Eighteen-residue-by-residue notes would be 

# Substitutions in a nanobody against a KaiC-like domain protein, round by round

The target is the KaiC-like domain-containing protein from Desulfurococcaceae archaeon.

Target sequence: MRVISDLRELMEVVYGRDVVLVVISRTGVPEARVLQKTLRRIEEKSRGLVTTVMFLSEELKNDTVTISLFFKGVEVVRQDGIFGNEKKDYEALKWTISSVLNSRGVETPF

Starting nanobody, numbered straight along the chain: QVQLQESGGGLVQAGGSLRLSCAASGYTFSTLHMGWYRQAPGKEREFVAAILSNGITAYADSVKGRFTISRDNAKNTVYLQMNSLKPEDTAVYYCAAAYSDNVSNTYWGQGTQVTVSS

The two are predicted to dock like this:
Amino acid sequence: MRVISDLRELMEVVYGRDVVLVVISRTGVPEARVLQKTLRRIEEKSRGLVTTVMFLSEELKNDTVTISLFFKGVEVVRQDGIFGNEKKDYEALKWTISSVLNSRGVETPF
Amino acid sequence: QVQLQESGGGLVQAGGSLRLSCAASGYTFSTLHMGWYRQAPGKEREFVAAILSNGITAYADSVKGRFTISRDNAKNTVYLQMNSLKPEDTAVYYCAAAYSDNVSNTYWGQGTQVTVSS
Repeated sequence: MRVISDLRELMEVVYGRDVVLVVISRTGVPEARVLQKTLRRIEEKSRGLVTTVMFLSEELKNDTVTISLFFKGVEVVRQDGIFGNEKKDYEALKWTISSVLNSRGVETPF
Repeated sequence: QVQLQESGGGLVQAGGSLRLSCAASGYTFSTLHMGWYRQAPGKEREFVAAILSNGITAYADSVKGRFTISRDNAKNTVYLQMNSLKPEDTAVYYCAAAYSDNVSNTYWGQGTQVTVSS
């Protein structure tokens, strides 16, 4: 799991890997810090299939945490909001990631 | 085990609207993650939208801004409001559910046909 605040660095990761899950948040949002554990678990349980990024942006004007899933450089899913609970967020993201990847012929090890 | 029944499909002109419904039974609806998927002829089934047990929504990029997923826990029903329909939206639309505390299995409805003509 990487923490990134530079858009160019984010785009390098997104274009450099097949499957990237990006959490987009303002710096200092408590729910985003809870997600760091969830992201590490997703990366571990996916056996490296899913690369995870926490993208911290000072340009955001609210505390909404957004999740974007990128497949081969293209955003394929966007979710605004999270549970703010490690287990619930993990289960919800696992479902979304698996559903999208399976629909594109990618088996998930979850 | 949850059981799902879709309705509301049909034939519509491009630019038109349809509202799909999916009634769920056999499990506590308020604890389900619900979703809509679609499958066009010759293509894999693809994610369209999801609404989590707490009302958080997620959308495929191809439908964001045009489709709205919602749920009515009192009626055990999830909806997909489809606006600004395009011929590319033609597909069988499937309701899907997962248990929010264990998403190992996805449960599917039978599907409802949506056909968008030029």

Everything below, structures and outcomes alike, is computed: binding was predicted from how a model rated each interface, and nothing was measured.

1. The first round tried V103T in CDR3. Val103 packed on Glu91, Lys94 and Trp95 of the target's helical surface, and its backbone hydrogen-bonded to Glu91. Our calculations indicated that V103T favored complex formation with the target, a plain gain over the starting design, so Thr103 was carried forward. The modelled Thr103 kept the backbone bond and added side-chain hydrogen bonds to both the backbone and the side chain of Glu91, while still packing on Glu91 and Trp95. The likely reason is the hydroxyl, which valine lacks. Nearby, the binder's Ser104 also picked up a hydrogen bond to Lys94.

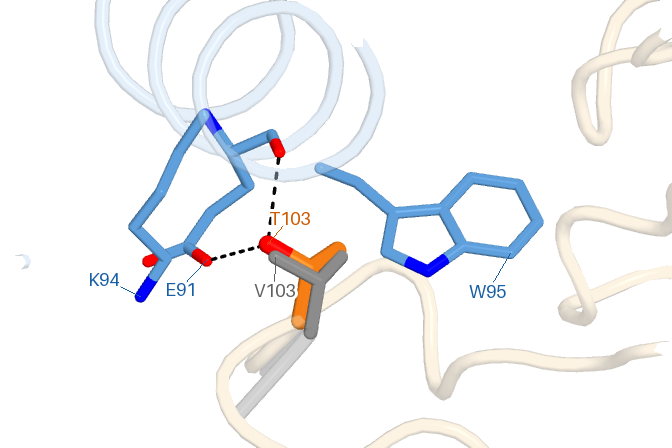
Close-up of V103T with target residues Glu91, Lys94 and Trp95; the old side chain is gray, the new one orange and the target's residues blue. Each close-up shows one of several predicted models, with close polar atoms joined by dashes; the description keeps to bonds found in a majority of the models.

2. Next came T106E, also in CDR3, where Thr106 hydrogen-bonded to the target's Trp95. The T106E variant was predicted to bind the target far worse than the running best, so Thr106 stayed. The model still drew a hydrogen bond from Glu106 to Trp95, so the listed contacts don't explain the drop. One possibility is that a negative charge was poorly accommodated beside that large aromatic residue.

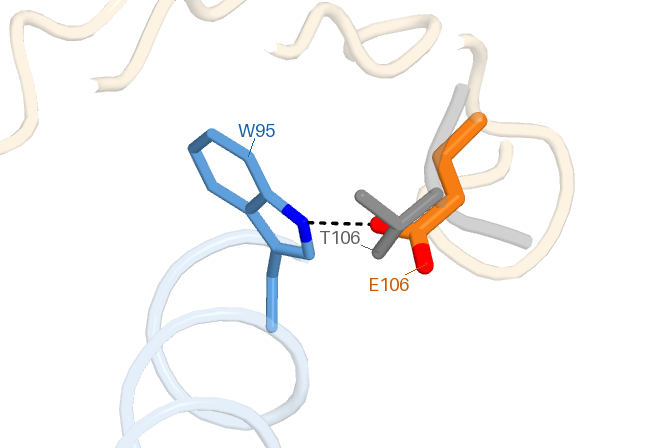
Close-up of T106E with target residue Trp95.

3. This round tried S104D in CDR3. Ser104 hydrogen-bonded to the target's Lys94. Looking at S104D, the predicted binding verdict was neutral: about level with the running best, which was left unchanged. Asp104 formed a salt bridge with Lys94 in place of the hydrogen bond. The opposite charges suit each other, but the exchange apparently brought no net benefit.

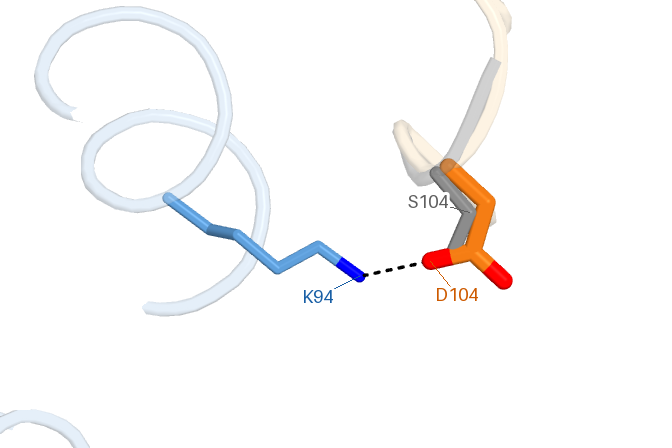
Close-up of S104D with target residue Lys94.

4. The substitution here was H33F in CDR1. His33 packed on Phe83, Ala92 and Trp95, a largely hydrophobic patch of the target. Our calculations indicated that H33F strongly disfavored complex formation with the target, and His33 was kept. The model did not settle on a trustworthy placement for this variant, so there are no new contacts to interpret. Phenylalanine is aromatic too, so aromaticity alone was evidently not enough; the loss of histidine's polar ring may matter.

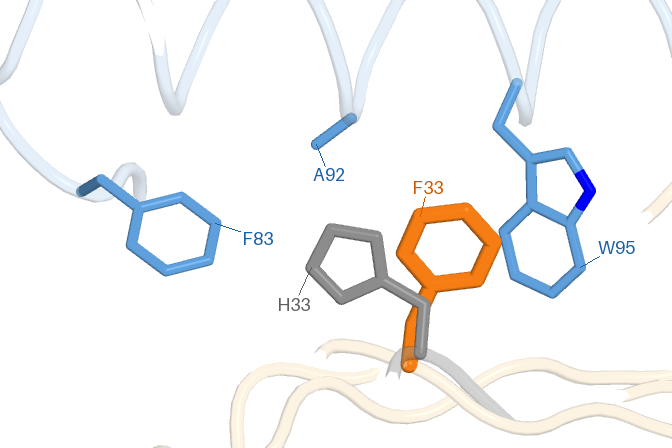
Close-up of H33F, laid onto the earlier design's pose, with target residues Phe83, Ala92 and Trp95.

5. Attention moved to CDR2 with N54M. Asn54 packed on Phe83, in a loop of the target. The N54M variant was predicted to bind the target worse than the running best, and Asn54 remained. Met54 still packed on Phe83, and the binder's neighboring Ile56 reached Phe83 as well. More hydrophobic contact did not translate into a better prediction, and the contacts don't show why.

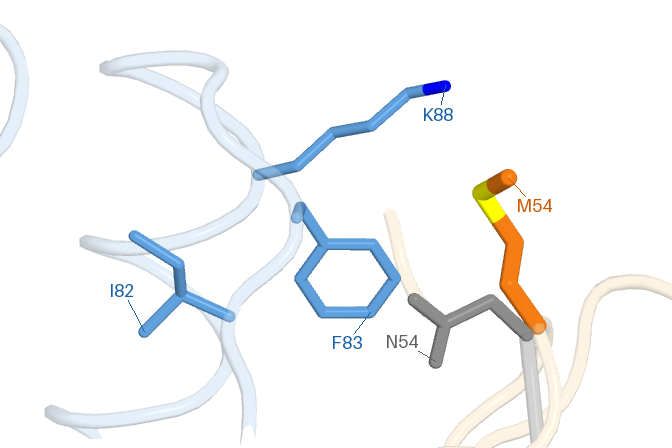
Close-up of N54M with target residues Ile82, Phe83 and Lys88.

6. A96Y put a large side chain in CDR3, where Ala96 only just reached the target's Trp95. Looking at A96Y, the predicted binding verdict was unfavorable against the running best, so Ala96 stayed. Tyr96 packed on Trp95 and Ser99 and hydrogen-bonded to Ser99, but the binder's Thr106 lost its hydrogen bond to Trp95, and Tyr37 exchanged its bond to Ser99's side chain for one to its backbone. The added bulk probably disturbed neighbors that were already well placed.

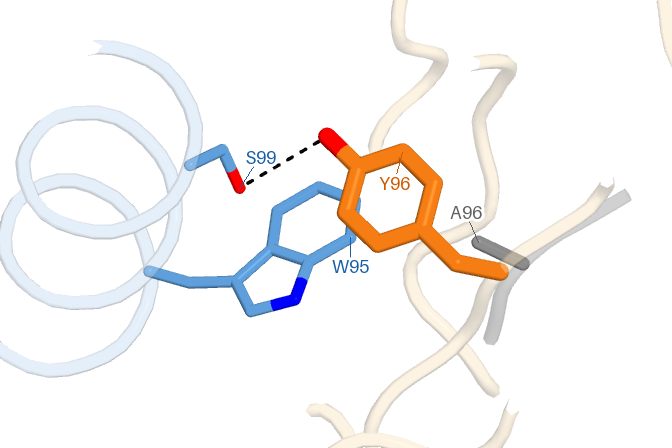
Close-up of A96Y with target residues Trp95 and Ser99.

7. Back in CDR2, the round tested L52F. Leu52 packed on Phe83 and Ala92 of the target. Our calculations indicated that L52F favored complex formation with the target, a plain improvement, and Phe52 joined Thr103 in the running best. Phe52 packed on the same two residues. The contact list therefore says little about the gain, though an aromatic ring is a natural partner for Phe83 and could account for it.

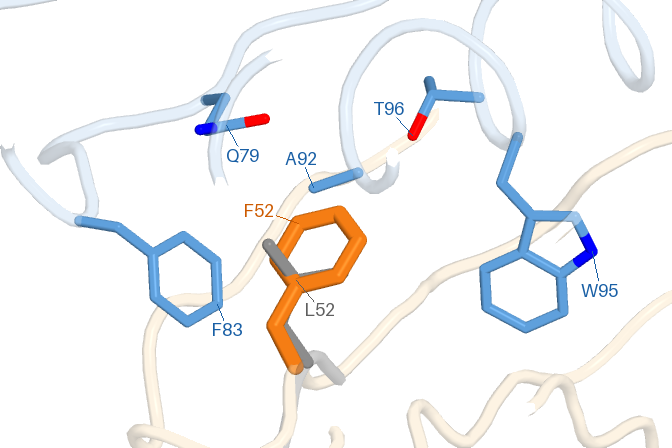
Close-up of L52F with target residues Gln79, Phe83, Ala92, Trp95 and Thr96.

8. T106E was then tried again, now with Phe52 present. Thr106 still hydrogen-bonded to Trp95. The T106E variant was again predicted to bind the target far worse than the running best, and it was not kept. This time Glu106 lost the hydrogen bond and scarcely met Trp95, although the binder's Phe52 now packed there. Since the penalty appeared with and without that bond, the charge itself is the more likely problem.

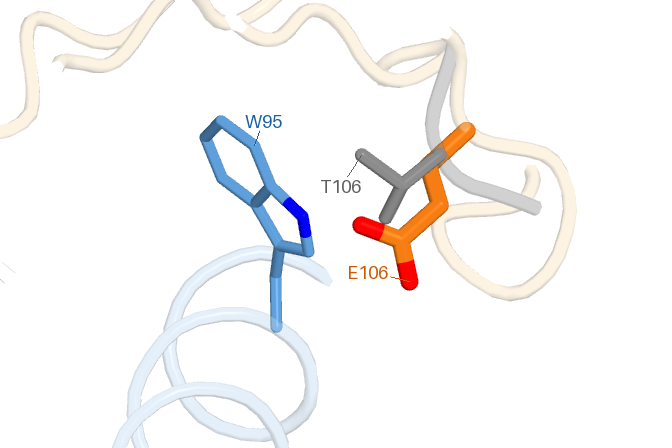
Close-up of T106E, in the design carrying Phe52, with target residue Trp95.

9. The next substitution was T103D. Thr103 held Glu91 through backbone and side-chain hydrogen bonds and packed on Glu91 and Trp95. Looking at T103D, the predicted binding verdict was strongly unfavorable, so Thr103 stayed. Asp103 had no lasting contact with the target, and the binder's Ser104 lost its bond to Lys94. Repulsion between two negative side chains, Asp103 and Glu91, is the likely cause.

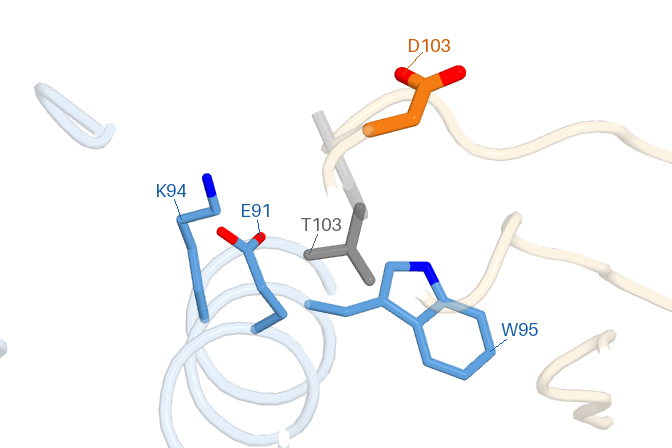
Close-up of T103D with target residues Glu91, Lys94 and Trp95.

10. T103I addressed the same position and the same set of Glu91 bonds. Our calculations indicated that T103I strongly disfavored complex formation with the target relative to the running best, which did not change. Ile103 packed on Lys94 and Trp95 but made no hydrogen bond to Glu91, and Ser104 again let go of Lys94. An isoleucine side chain cannot hydrogen-bond, which probably explains at least part of the loss.

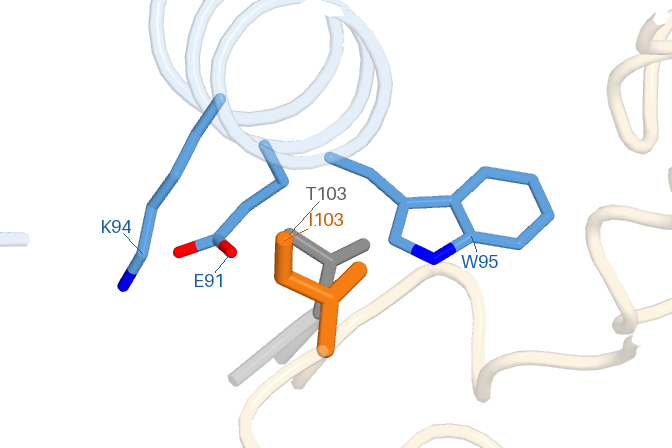
Close-up of T103I with target residues Glu91, Lys94 and Trp95.

11. S104D also returned in the Phe52 background, with Ser104 hydrogen-bonded to Lys94 as before. The S104D variant was predicted to bind the target about as well as the running best, and serine was retained. Asp104 once more made a salt bridge with Lys94. Either way of engaging this lysine seems to serve equally well.

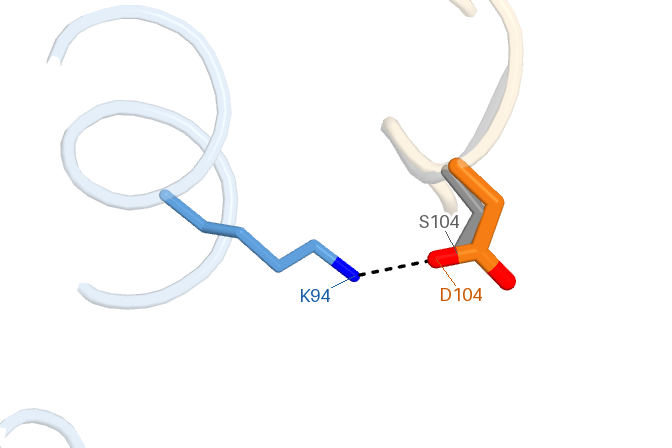
Close-up of S104D, in the design carrying Phe52, with target residue Lys94.

12. M34L changed a CDR1 residue that lay at the fringe of contact with Trp95. Looking at M34L, the predicted binding verdict was neutral, and Met34 stayed in the running best. Leu34 sat just as marginally against Trp95. Swapping one hydrophobic side chain for another at such a peripheral contact would be expected to matter little.

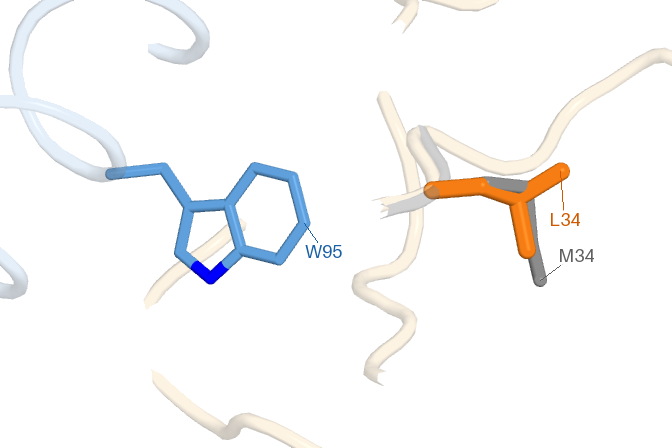
Close-up of M34L with target residue Trp95.

13. In CDR3, S100G removed a small polar side chain that came only marginally near the target's Glu91. Our calculations indicated that S100G was neutral toward complex formation with the target, so the running best stood. Gly100 was no closer to Glu91 than serine had been. With so little contact at the outset, there was probably little to lose.

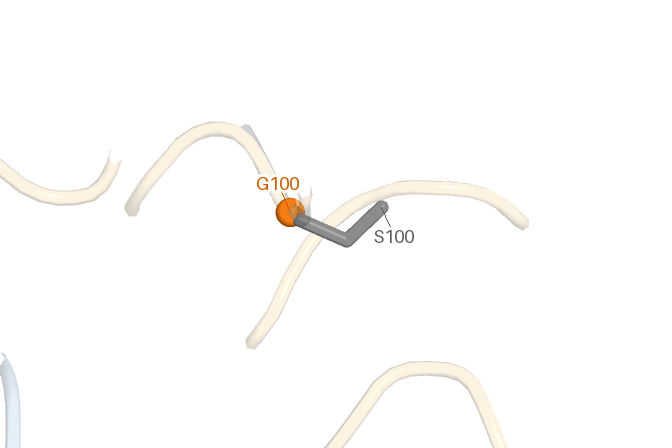
Close-up of S100G, with no target residue close enough to be drawn.

14. A96W revisited the small CDR3 alanine at the edge of Trp95. The A96W variant was predicted to bind the target far worse than the running best, and Ala96 was kept. Trp96 packed on Trp95 and Ser99, and the binder's Ala50 and Phe52 gained contact with Trp95, yet Thr106 lost its hydrogen bond there. As with tyrosine, the likely trouble is bulk.

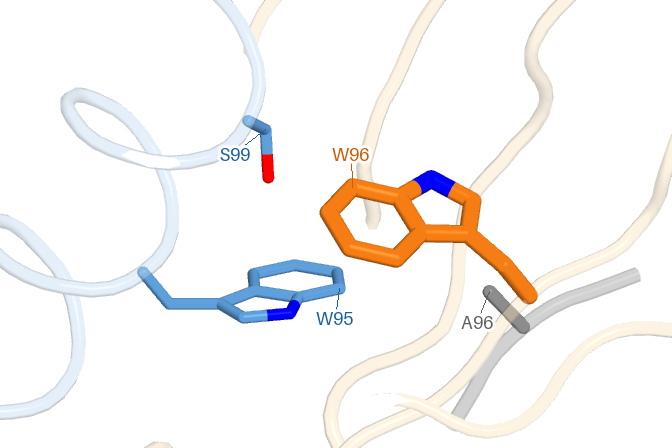
Close-up of A96W with target residues Trp95 and Ser99.

15. G35L added a side chain in CDR1, where Gly35 was barely within reach of Trp95. Looking at G35L, the predicted binding verdict was unfavorable, and glycine remained. Leu35 packed on Trp95, but the binder's His33 lost its contact with Phe83. The larger residue may have gained its own contact at a neighbor's expense.

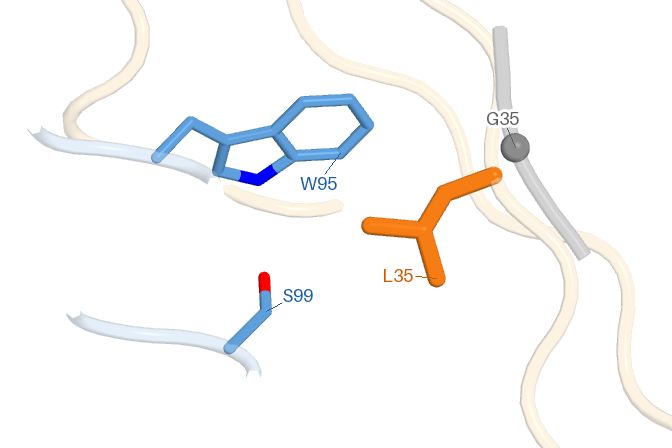
Close-up of G35L with target residues Trp95 and Ser99.

16. A58W enlarged a CDR2 residue that packed on Gln79, in a target strand. Our calculations indicated that A58W strongly disfavored complex formation with the target, so Ala58 stayed. Trp58 packed on Val77, Thr96 and Val100 and hydrogen-bonded to Thr96. However, the binder's Tyr59 lost its backbone-to-backbone pairing with Arg78, and Phe47 lost Val100. The bulky ring probably displaced this strand-side arrangement.

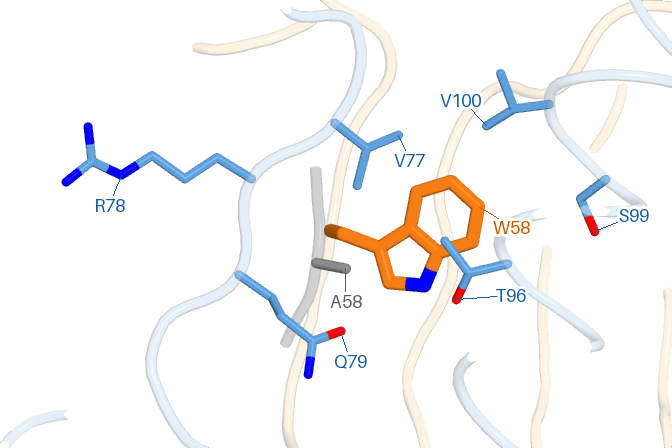
Close-up of A58W with target residues Val77, Arg78, Gln79, Thr96, Ser99 and Val100.

17. T103P was another change to the residue that hydrogen-bonded to Glu91. The T103P variant was predicted to bind the target far worse than the running best, and threonine was kept. Pro103 still packed on Glu91 and Trp95 but made none of the hydrogen bonds. Proline has neither a hydroxyl nor a backbone N–H, which fits that loss. Asp61 of the binder also lost its backbone pairing with Val76.

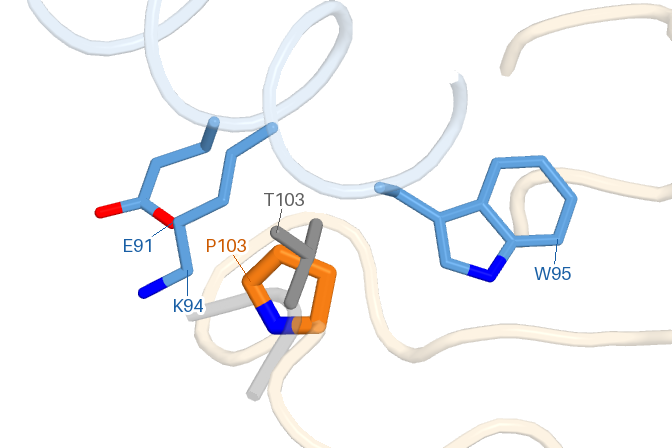
Close-up of T103P with target residues Glu91, Lys94 and Trp95.

18. A97L enlarged a CDR3 alanine that hardly met Trp95. Looking at A97L, the predicted binding verdict was strongly unfavorable, and Ala97 stayed. Leu97 touched Trp95 no more than alanine had, while Phe52 gained contact there. The contacts don't explain so large a drop; crowding within the binder is possible but not shown.

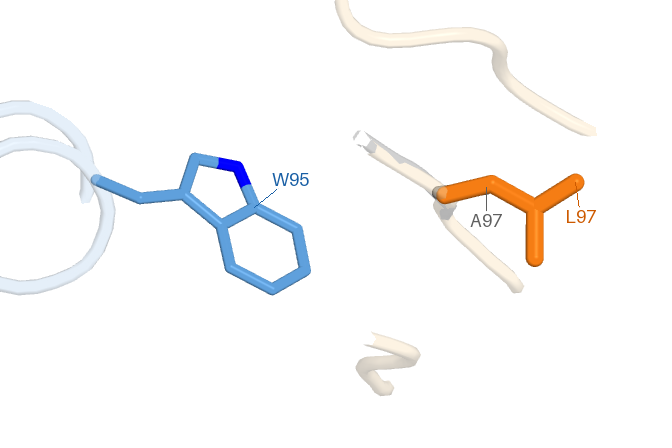
Close-up of A97L with target residue Trp95.

The overall best was the design from round 7, carrying V103T and L52F, and it was predicted to bind far better than the starting nanobody.

Final sequence: QVQLQESGGGLVQAGGSLRLSCAASGYTFSTLHMGWYRQAPGKEREFVAAIFSNGITAYADSVKGRFTISRDNAKNTVYLQMNSLKPEDTAVYYCAAAYSDNTSNTYWGQGTQVTVSS

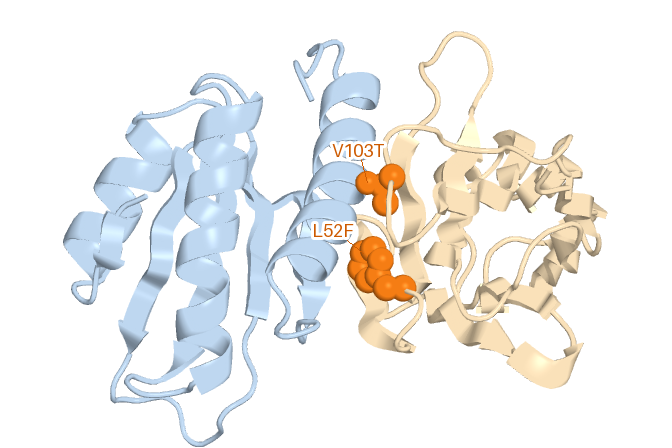
The whole final complex, with the target pale blue, the binder pale orange and the side chains that differ from the start shown as orange spheres.

What the predictions favor for this target is a small hydrogen-bonding side chain at 103, facing Glu91. Threonine outranked valine, while aspartate, isoleucine and proline all fell far behind it. At 52, an aromatic residue against Phe83 and Ala92 looks better than leucine. Position 33 favors histidine over phenylalanine, and 54 favors asparagine over methionine, though the reasons remain unclear. Near Trp95, keep Thr106 and avoid glutamate there. Serine and aspartate both suit 104, opposite Lys94.

Small residues are favored at 35, 58, 96 and 97: every larger side chain tried there was predicted to be worse, even when it gained contacts of its own. Positions 34 and 100 tolerated the modest changes tested. The framework contacts from Tyr37 and Phe47, and the backbone pairings of Tyr59 and Asp61 with the target's strand, were never varied directly, so keeping them is a cautious choice rather than a tested lesson.